The target is the ChsH2 rubredoxin-like zinc ribbon domain-containing protein from Sphingomonadaceae.

Target sequence: MTGGDALLQRCRTCGTALYPRREICSRCLSGDLADLDVAGIPATMIALTTLHITHEPSLRPLLPLRIGTAVLADGLKLIAYAAPAVATGDAVLLSVVADPDGMPVMIAAGRPIAATGLADALNEGEEG

Starting nanobody binder, numbered sequentially along the chain: EVQLVESGGGLVQAGGSLRLSCVASGIFFSNSVLAWYRQPPGNERDWVATISADKPLYADSVKGRFTVSRDNAKNTLYLQMNSLEPEDTATYYCWDFWRQIWGQGTLVTVSS

The two are predicted to dock like this:
Amino acid sequence: MTGGDALLQRCRTCGTALYPRREICSRCLSGDLADLDVAGIPATMIALTTLHITHEPSLRPLLPLRIGTAVLADGLKLIAYAAPAVATGDAVLLSVVADPDGMPVMIAAGRPIAATGLADALNEGEEG
Amino acid sequence: EVQLVESGGGLVQAGGSLRLSCVASGIFFSNSVLAWYRQPPGNERDWVATISADKPLYADSVKGRFTVSRDNAKNTLYLQMNSLEPEDTATYYCWDFWRQIWGQGTLVTVSS
Repeated sequence: MTGGDALLQRCRTCGTALYPRREICSRCLSGDLADLDVAGIPATMIALTTLHITHEPSLRPLLPLRIGTAVLADGLKLIAYAAPAVATGDAVLLSVVADPDGMPVMIAAGRPIAATGLADALNEGEEG
Repeated sequence: EVQLVESGGGLVQAGGSLRLSCVASGIFFSNSVLAWYRQPPGNERDWVATISADKPLYADSVKGRFTVSRDNAKNTLYLQMNSLEPEDTATYYCWDFWRQIWGQGTLVTVSS
């Protein structure tokens, strides 16, 4: 995420969140879009799984990783890592953090996450 | 330019109640996400509660004691605080997630 575009956008006309990045709002067709700095978007975890192996070398030190699908109120579905206390069906808050390669990823927790990296974010969500 | 103004803070004894209000100078989006944060003296701002259209979320420290609600006709966000404890002493801020703006804050002091 550092030095790049924000992961999500918002439509300033109708207020909807957008992903992936677009030039025109998918809901109201407005071109009035702004970057959305995500810390604490409400969502519901609708599916979770645990990764015990990965082909991504940068993620291996973080295994096992919990990852799943979160849905926003407007129906937008996002892939997010999950803090230890999160269960399927939970109301959660989504935040954007950087994975070990610096790529933006979502994390779901019972609170907004202040940490900037995925490893620290998983620990922050465990403690809170 | 939209501004948020908190009110309702004051001094209250432990066990007491207060209701905070946050009034927006503009119209809240129907799908807006609004939150309360608090900053205890000498500490970082900490999350209290978030509300979307129909579902509130609370920090563990306030569950069962605080209730967040909104009145879209009045462009007002509320925080009902019951069973107040000295640890609840803080400046309380409202946050509009979609506009990315903070209010000025209202001070709550809970004496033992």

All structures and binding effects here are model predictions, not experimental measurements.

Trial 1 made F29I/N31G/K55F in the binder. F29 and N31 in CDR1 grazed target T13 and R27 respectively, while K55 in CDR2 lay against target A91. These replacements were predicted to weaken binding greatly. No reliable pose emerged, so no single cause could be identified, and the starting design remained the parent.

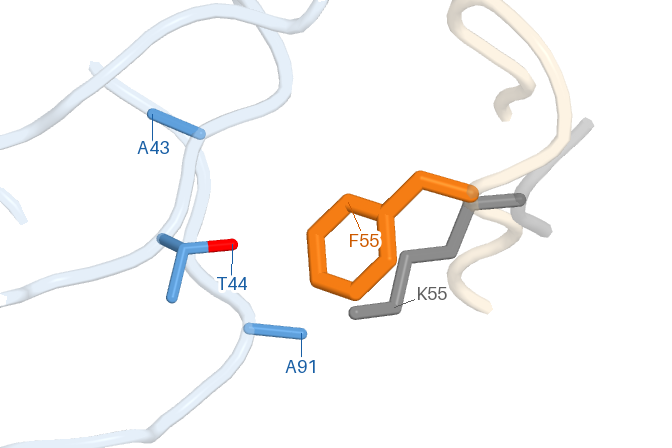
K55F near target A43, T44 and A91, with the old side chain gray, the new one orange and target residues blue. In every panel, a dashed line is a polar contact in that particular model; the text counts only contacts that most of the models share.

Trial 2 was W98P in CDR3, where the tryptophan rested on target G15 and T16 and made a backbone hydrogen bond to target R10. With proline there, the binder was predicted to bind far more loosely and could not be placed reliably. Proline lacks both the large ring and a backbone NH, and this parent may have depended on either.

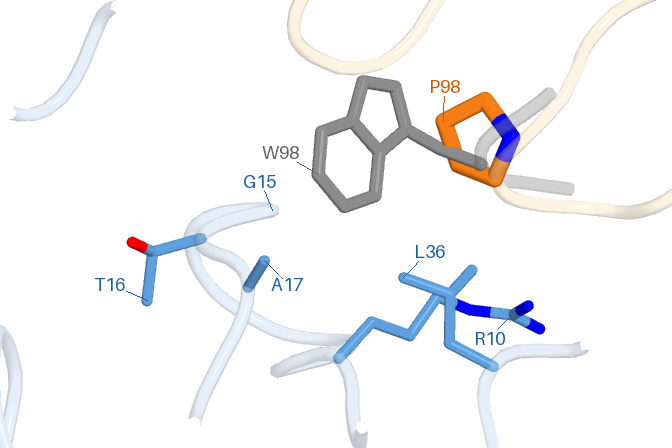
W98P laid onto the parent's pose, beside target R10, G15, T16 and L36.

Trial 3 combined F28I/A53G/L57V. Binder F28 and A53 had no lasting contacts, whereas L57 in CDR2 covered target A91, V92 and L93. The binder was now expected to bind much less readily. Its position was uncertain, leaving the loss unexplained.

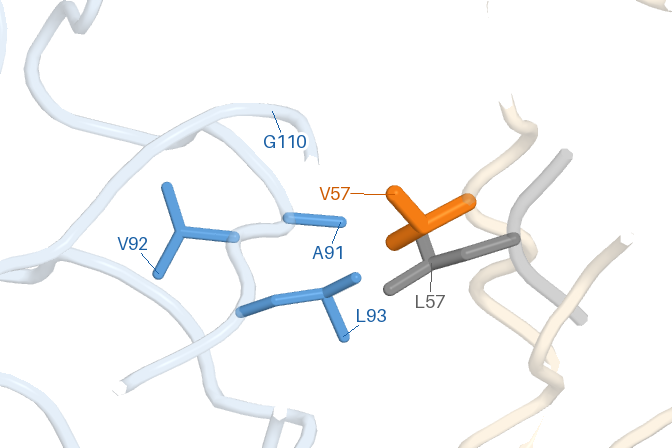
L57V beside target A91, V92, L93 and G110.

Trial 4 tried F29V/S52E/A53G/K55M. Binder S52 sat against target P42 and K55 against A91, while F29 and A53 touched little or nothing. Relative to the parent, the predicted interaction was far weaker, with no dependable pose. A charged glutamate beside nonpolar P42 may have been costly, but it was not tested alone.

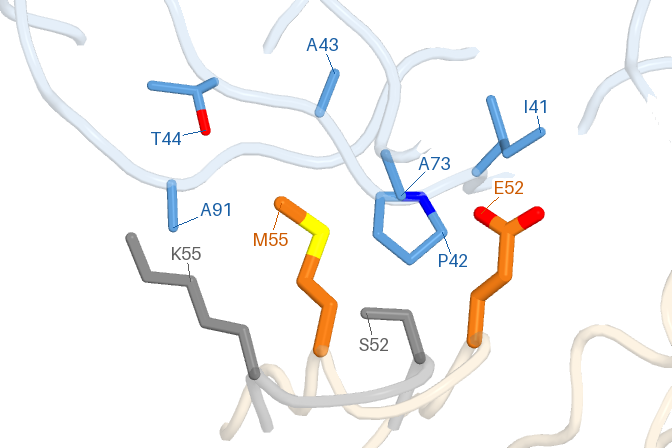
S52E and K55M near target I41, P42, A43 and A91.

Trial 5 was T50I/L57I/W98D/R99P. Binder T50 and L57 met the target patch around L93, W98 held target R10, G15 and T16, and R99 brushed R10. The set sharply weakened predicted binding and gave no trustworthy pose. With CDR2 and CDR3 altered together, neither could be singled out.

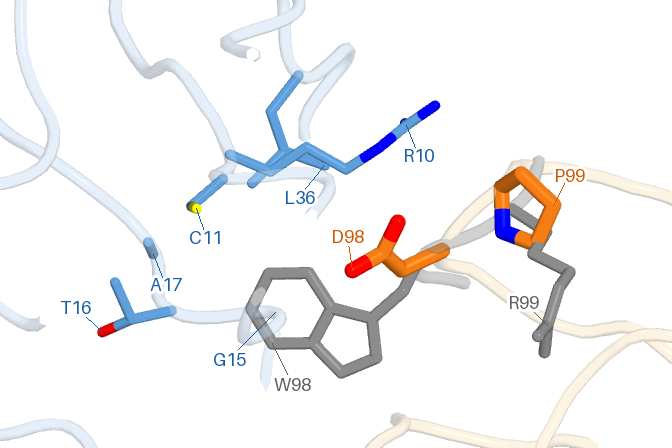
W98D and R99P laid onto the parent's pose, near target R10, G15 and T16.

Trial 6 made F97Q in CDR3, replacing a ring that leaned on target L36 and I41. With glutamine, the binder was predicted to bind more tightly, and this variant became the parent. Q97 hydrogen-bonded to the backbone of target D37. The exposed backbone of this loop probably suited an amide better than a ring that could offer no such bond.

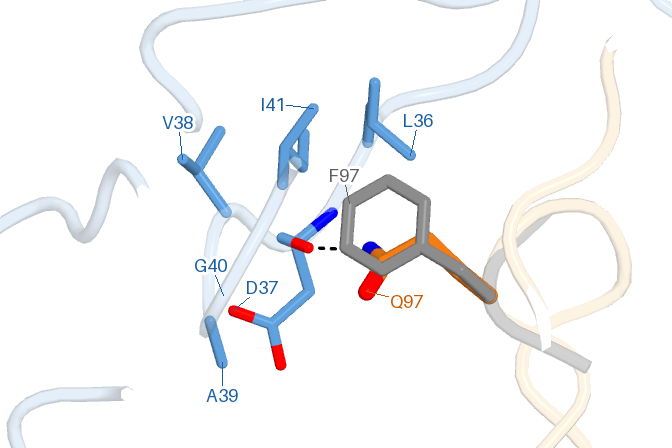
F97Q beside the target stretch from L36 to I41.

Trial 7 introduced F29I/L57V/Q97F/R99N. Binder Q97 had its bond to target D37, L57 touched A91 and L93, F29 grazed R12 and T13, and R99 grazed R10. The binder was now predicted to bind far less readily, with no clear placement. Giving up the glutamine plausibly contributed, though the other replacements may have too.

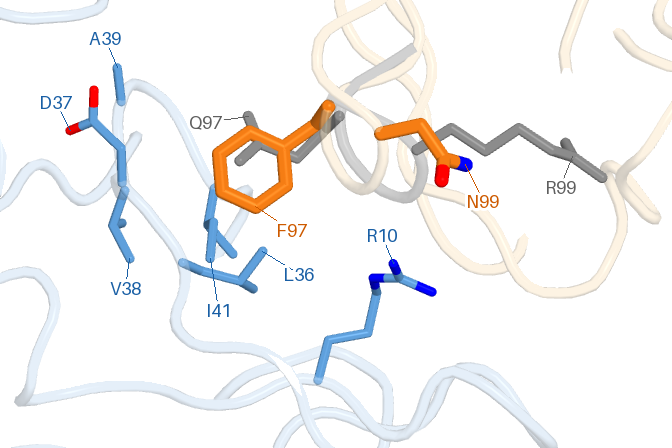
Q97F and R99N near target R10, L36, D37 and A39.

Trial 8 was N31F/W98Y/Q100Y. Binder N31 skimmed target C14, G15 and T16, and Q100 skimmed R10 and D37. W98 kept its backbone bond to target R10 and lay against R10, R12 and G15. Compared with the parent, the computed interaction was much weaker. Two extra rings may have crowded the site, but there was no reliable pose to check this against.

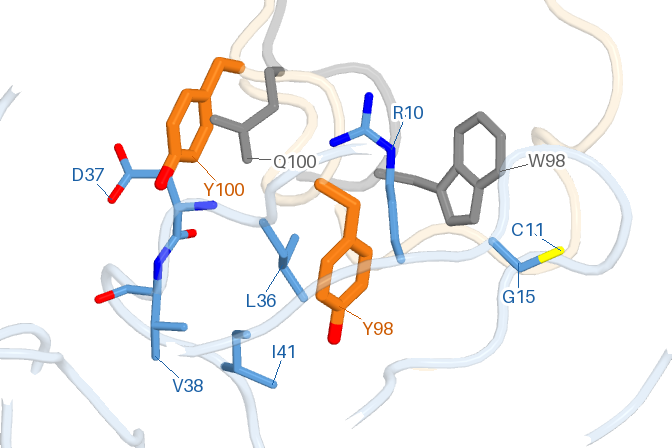
W98Y and Q100Y laid onto the parent's pose, near target R10, G15 and D37.

Trial 9 applied W98P to the Q97 parent, removing the same tryptophan from target R10, R12 and G15. The replacement greatly weakened predicted binding and left the pose unresolved. This parent also seemed to rely on the ring or its backbone bond to R10.

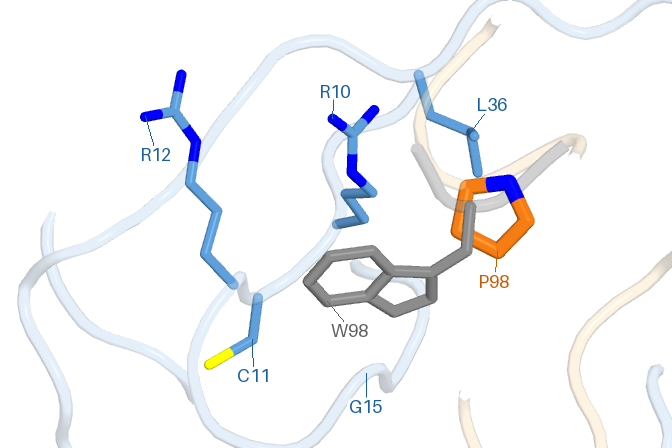
W98P laid onto the parent's pose, beside target R10, R12 and G15.

Trial 10 paired K55M/L57V in CDR2. By then binder K55 had no persistent contact, and L57 touched target A91 and L93. With the pair in place, the binder was predicted to bind far more tightly, and it became the parent. M55 settled on target P42, A43 and A73, and V57 on P42, A91, V92 and L93, although binder W98 lost its bond to R10. An uncharged chain and a compact branched one probably fitted this nonpolar surface better. Both had appeared separately in losing sets, so their effect apparently depended on the rest of the binder.

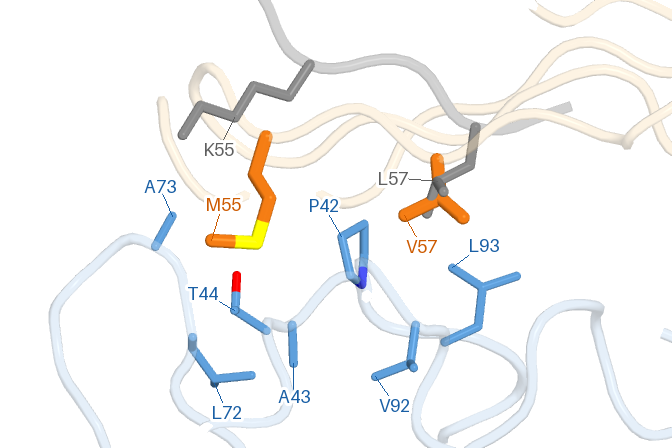
K55M and L57V near target P42, A43, A73, V92 and L93.

Trial 11 made F28T/S52Y/A53G. Binder S52 touched only target P42, A53 brushed A73, and F28 had no regular partner. The binder was now expected to bind more readily, and all three replacements were carried forward. Y52 spread across target I41, P42, L72 and D74, hydrogen-bonding to D74 and the backbone of A17. Binder Q97 gained bonds to the backbone of target A39 and G40. CDR1 shifted too, with F29 leaving target C14 and G15, and N31 trading its bond to G15 for packing. T28 and G53 made no lasting contact, so the tyrosine was the likeliest contributor, though not isolated here.

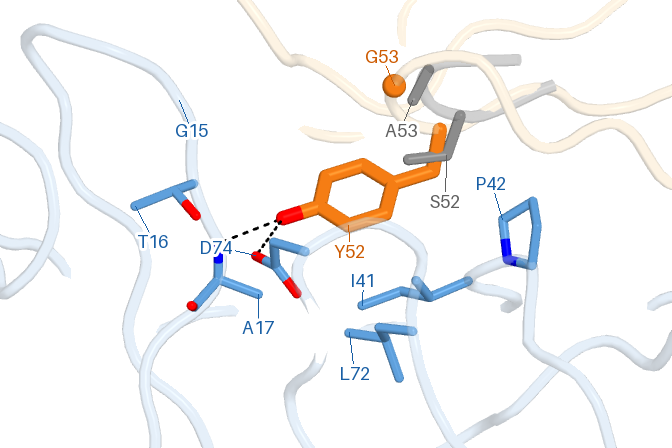
S52Y and A53G near target A17, I41, P42, L72 and D74.

Trial 12 was F29V/P56I/W98P/R99E. Binder W98 lay against target R10, G15 and L36, P56 grazed A91, and F29 and R99 had no steady partners. Relative to the parent, the predicted interaction was stronger, and the set was kept. P98 still touched target R10 and L36, while V29, I56 and E99 held no contacts. Binder N31 gained hydrogen bonds to target R10, one through backbone, and packed against C14. Proline may have been tolerated this time because the bond from position 98 was already gone and N31 now held R10.

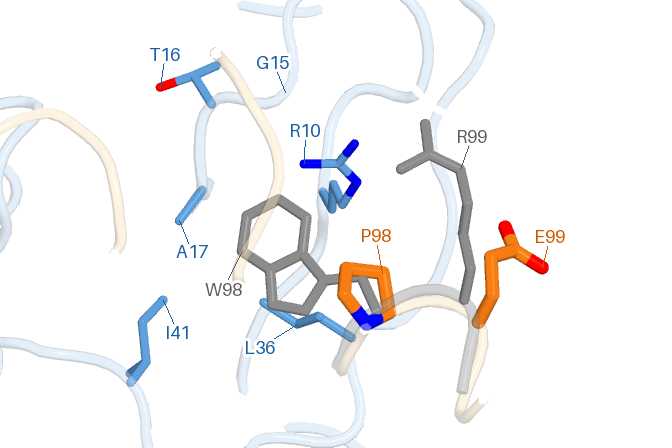
W98P and R99E near target R10, G15 and L36.

Trial 13 tried T50A/P98Y, where binder T50 touched target P42 and P98 touched R10 and L36. The pair weakened predicted binding and was dropped. A50 still met P42 and binder M55 reached target V71, but Y98 lost L36 and binder N31 lost a bond to R10. The tyrosine may have disturbed the arrangement around R10, though T50A could also have contributed.

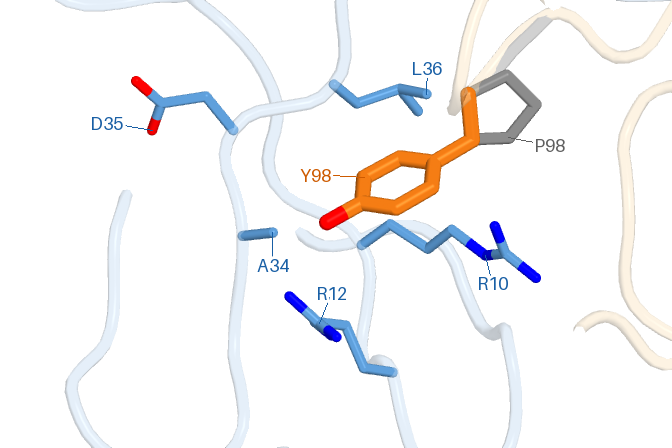
P98Y near target R10, R12, D35 and L36.

Trial 14 was Y52T. The tyrosine lay across target I41, P42, L72, A73 and D74, with hydrogen bonds to D74 and the backbone of G15 and A17. Once it was replaced, the binder was predicted to bind far more loosely. T52 reached only P42. Binder N31 lost bonds to target R10 and C14, and Q97 swapped its bond to A39 for one to D37. Threonine was probably too short to bridge these target segments and steady the neighboring loops.

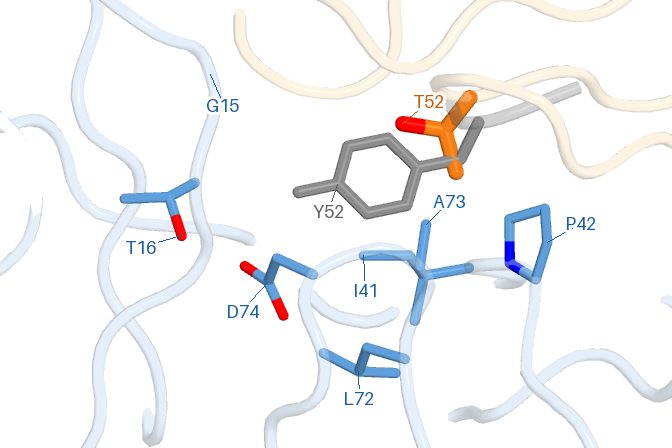
Y52T near target G15, I41, P42, L72 and D74.

Trial 15 combined T50F/Y52F/D54M/V57W. Binder T50, Y52 and V57 surrounded target P42, with Y52 also making its hydrogen bonds and V57 reaching A91 and L93. D54 grazed target A73. The binder was now predicted to bind much less readily, without a credible pose. Added bulk around P42 and loss of the tyrosine hydroxyl were both plausible causes.

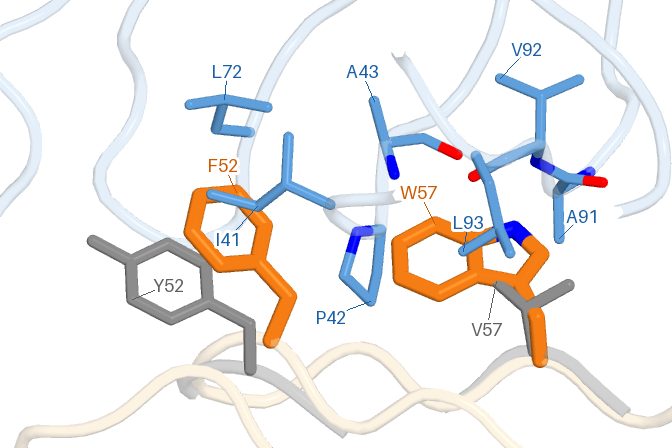
Y52F and V57W laid onto the parent's pose, near target P42, L72, A91 and L93.

Trial 16 made only T50F/Y52F, changing the same threonine on target P42 and the tyrosine bonded to G15, A17 and D74. Against the parent, the modelled interaction was far weaker, and the pose was again uncertain. This pair sufficed for the loss, but crowding at 50 could not be separated from the missing hydroxyl at 52.

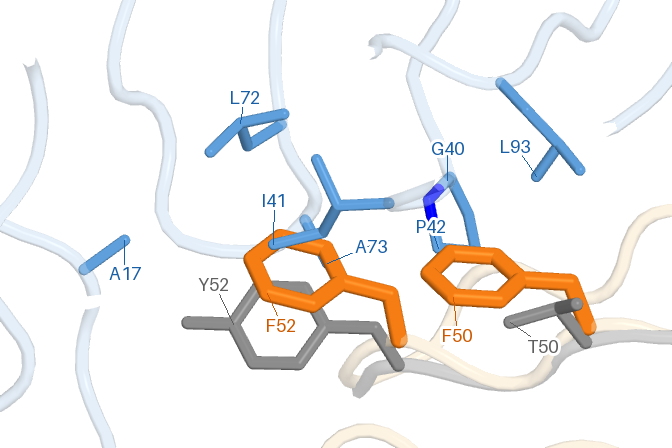
T50F and Y52F laid onto the parent's pose, near target A17, P42, L72 and L93.

Trial 17 was Q97F alone. The glutamine rested on target A39 and hydrogen-bonded to the backbone of A39 and G40. The replacement greatly weakened predicted binding. F97 packed against target V38 and A39, and binder E99 gained a salt bridge to R10, but N31 lost its bonds to R10 and Y52 its bond to G15. As trial 6 had suggested, packing here seemed a poor substitute for hydrogen bonds to the target backbone.

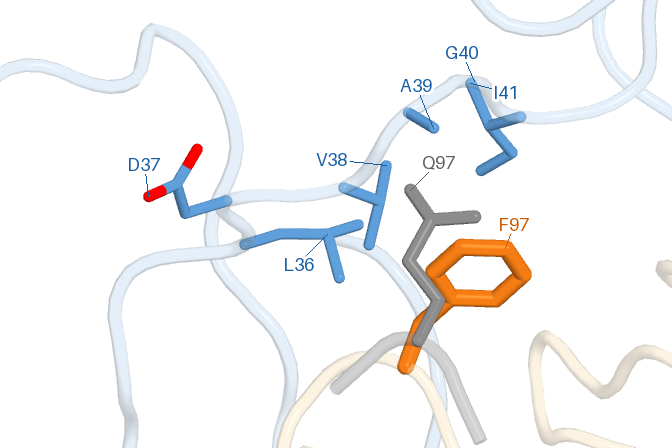
Q97F beside target D37, V38, A39 and G40.

The best design came from trial 12 and was predicted, with a confident interface, to bind far better than the start. It carried F28T/F29V/S52Y/A53G/K55M/P56I/L57V/F97Q/W98P/R99E.

Final sequence: EVQLVESGGGLVQAGGSLRLSCVASGITVSNSVLAWYRQPPGNERDWVATIYGDMIVYADSVKGRFTVSRDNAKNTLYLQMNSLEPEDTATYYCWDQPEQIWGQGTLVTVSS

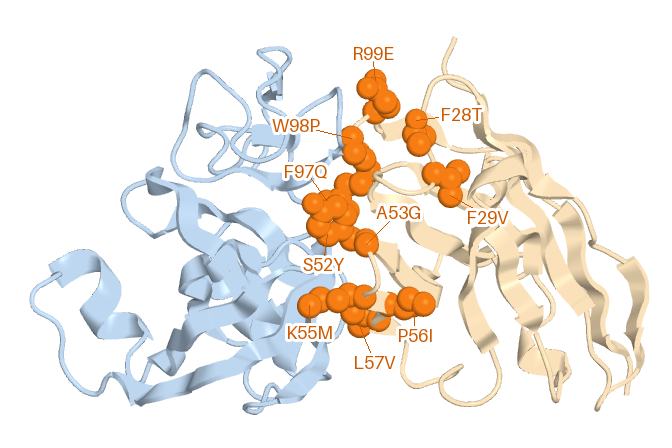
The final complex, with the target pale blue, the binder pale orange and side chains that differ from the start as orange spheres.

For this target, the predictions favor nonpolar packing around P42, bordered by hydrogen bonds. Single replacements best support binder Y52, whose ring covers target I41, P42 and L72 while it bonds to D74 and nearby backbone, and binder Q97, whose amide suits the target backbone at A39 and G40. Binder M55 and V57, supported as a pair, supply moderate-sized nonpolar chains for the surface spanning target P42, A43, A73, A91 and L93. Binder N31 offers polar groups to target R10 and C14, with compact P98 against R10 and L36. The unchanged binder V33, W47 and T50 complete the packing on target I41, P42, L93, R111 and P112.

The predictions argue against a short side chain at binder position 52 or phenylalanine at 97. Less certainly, since they were tested in combinations, they disfavor large rings at 31, 50 and 57. Proline at 98 is favored only in context, in a design where N31 holds target R10.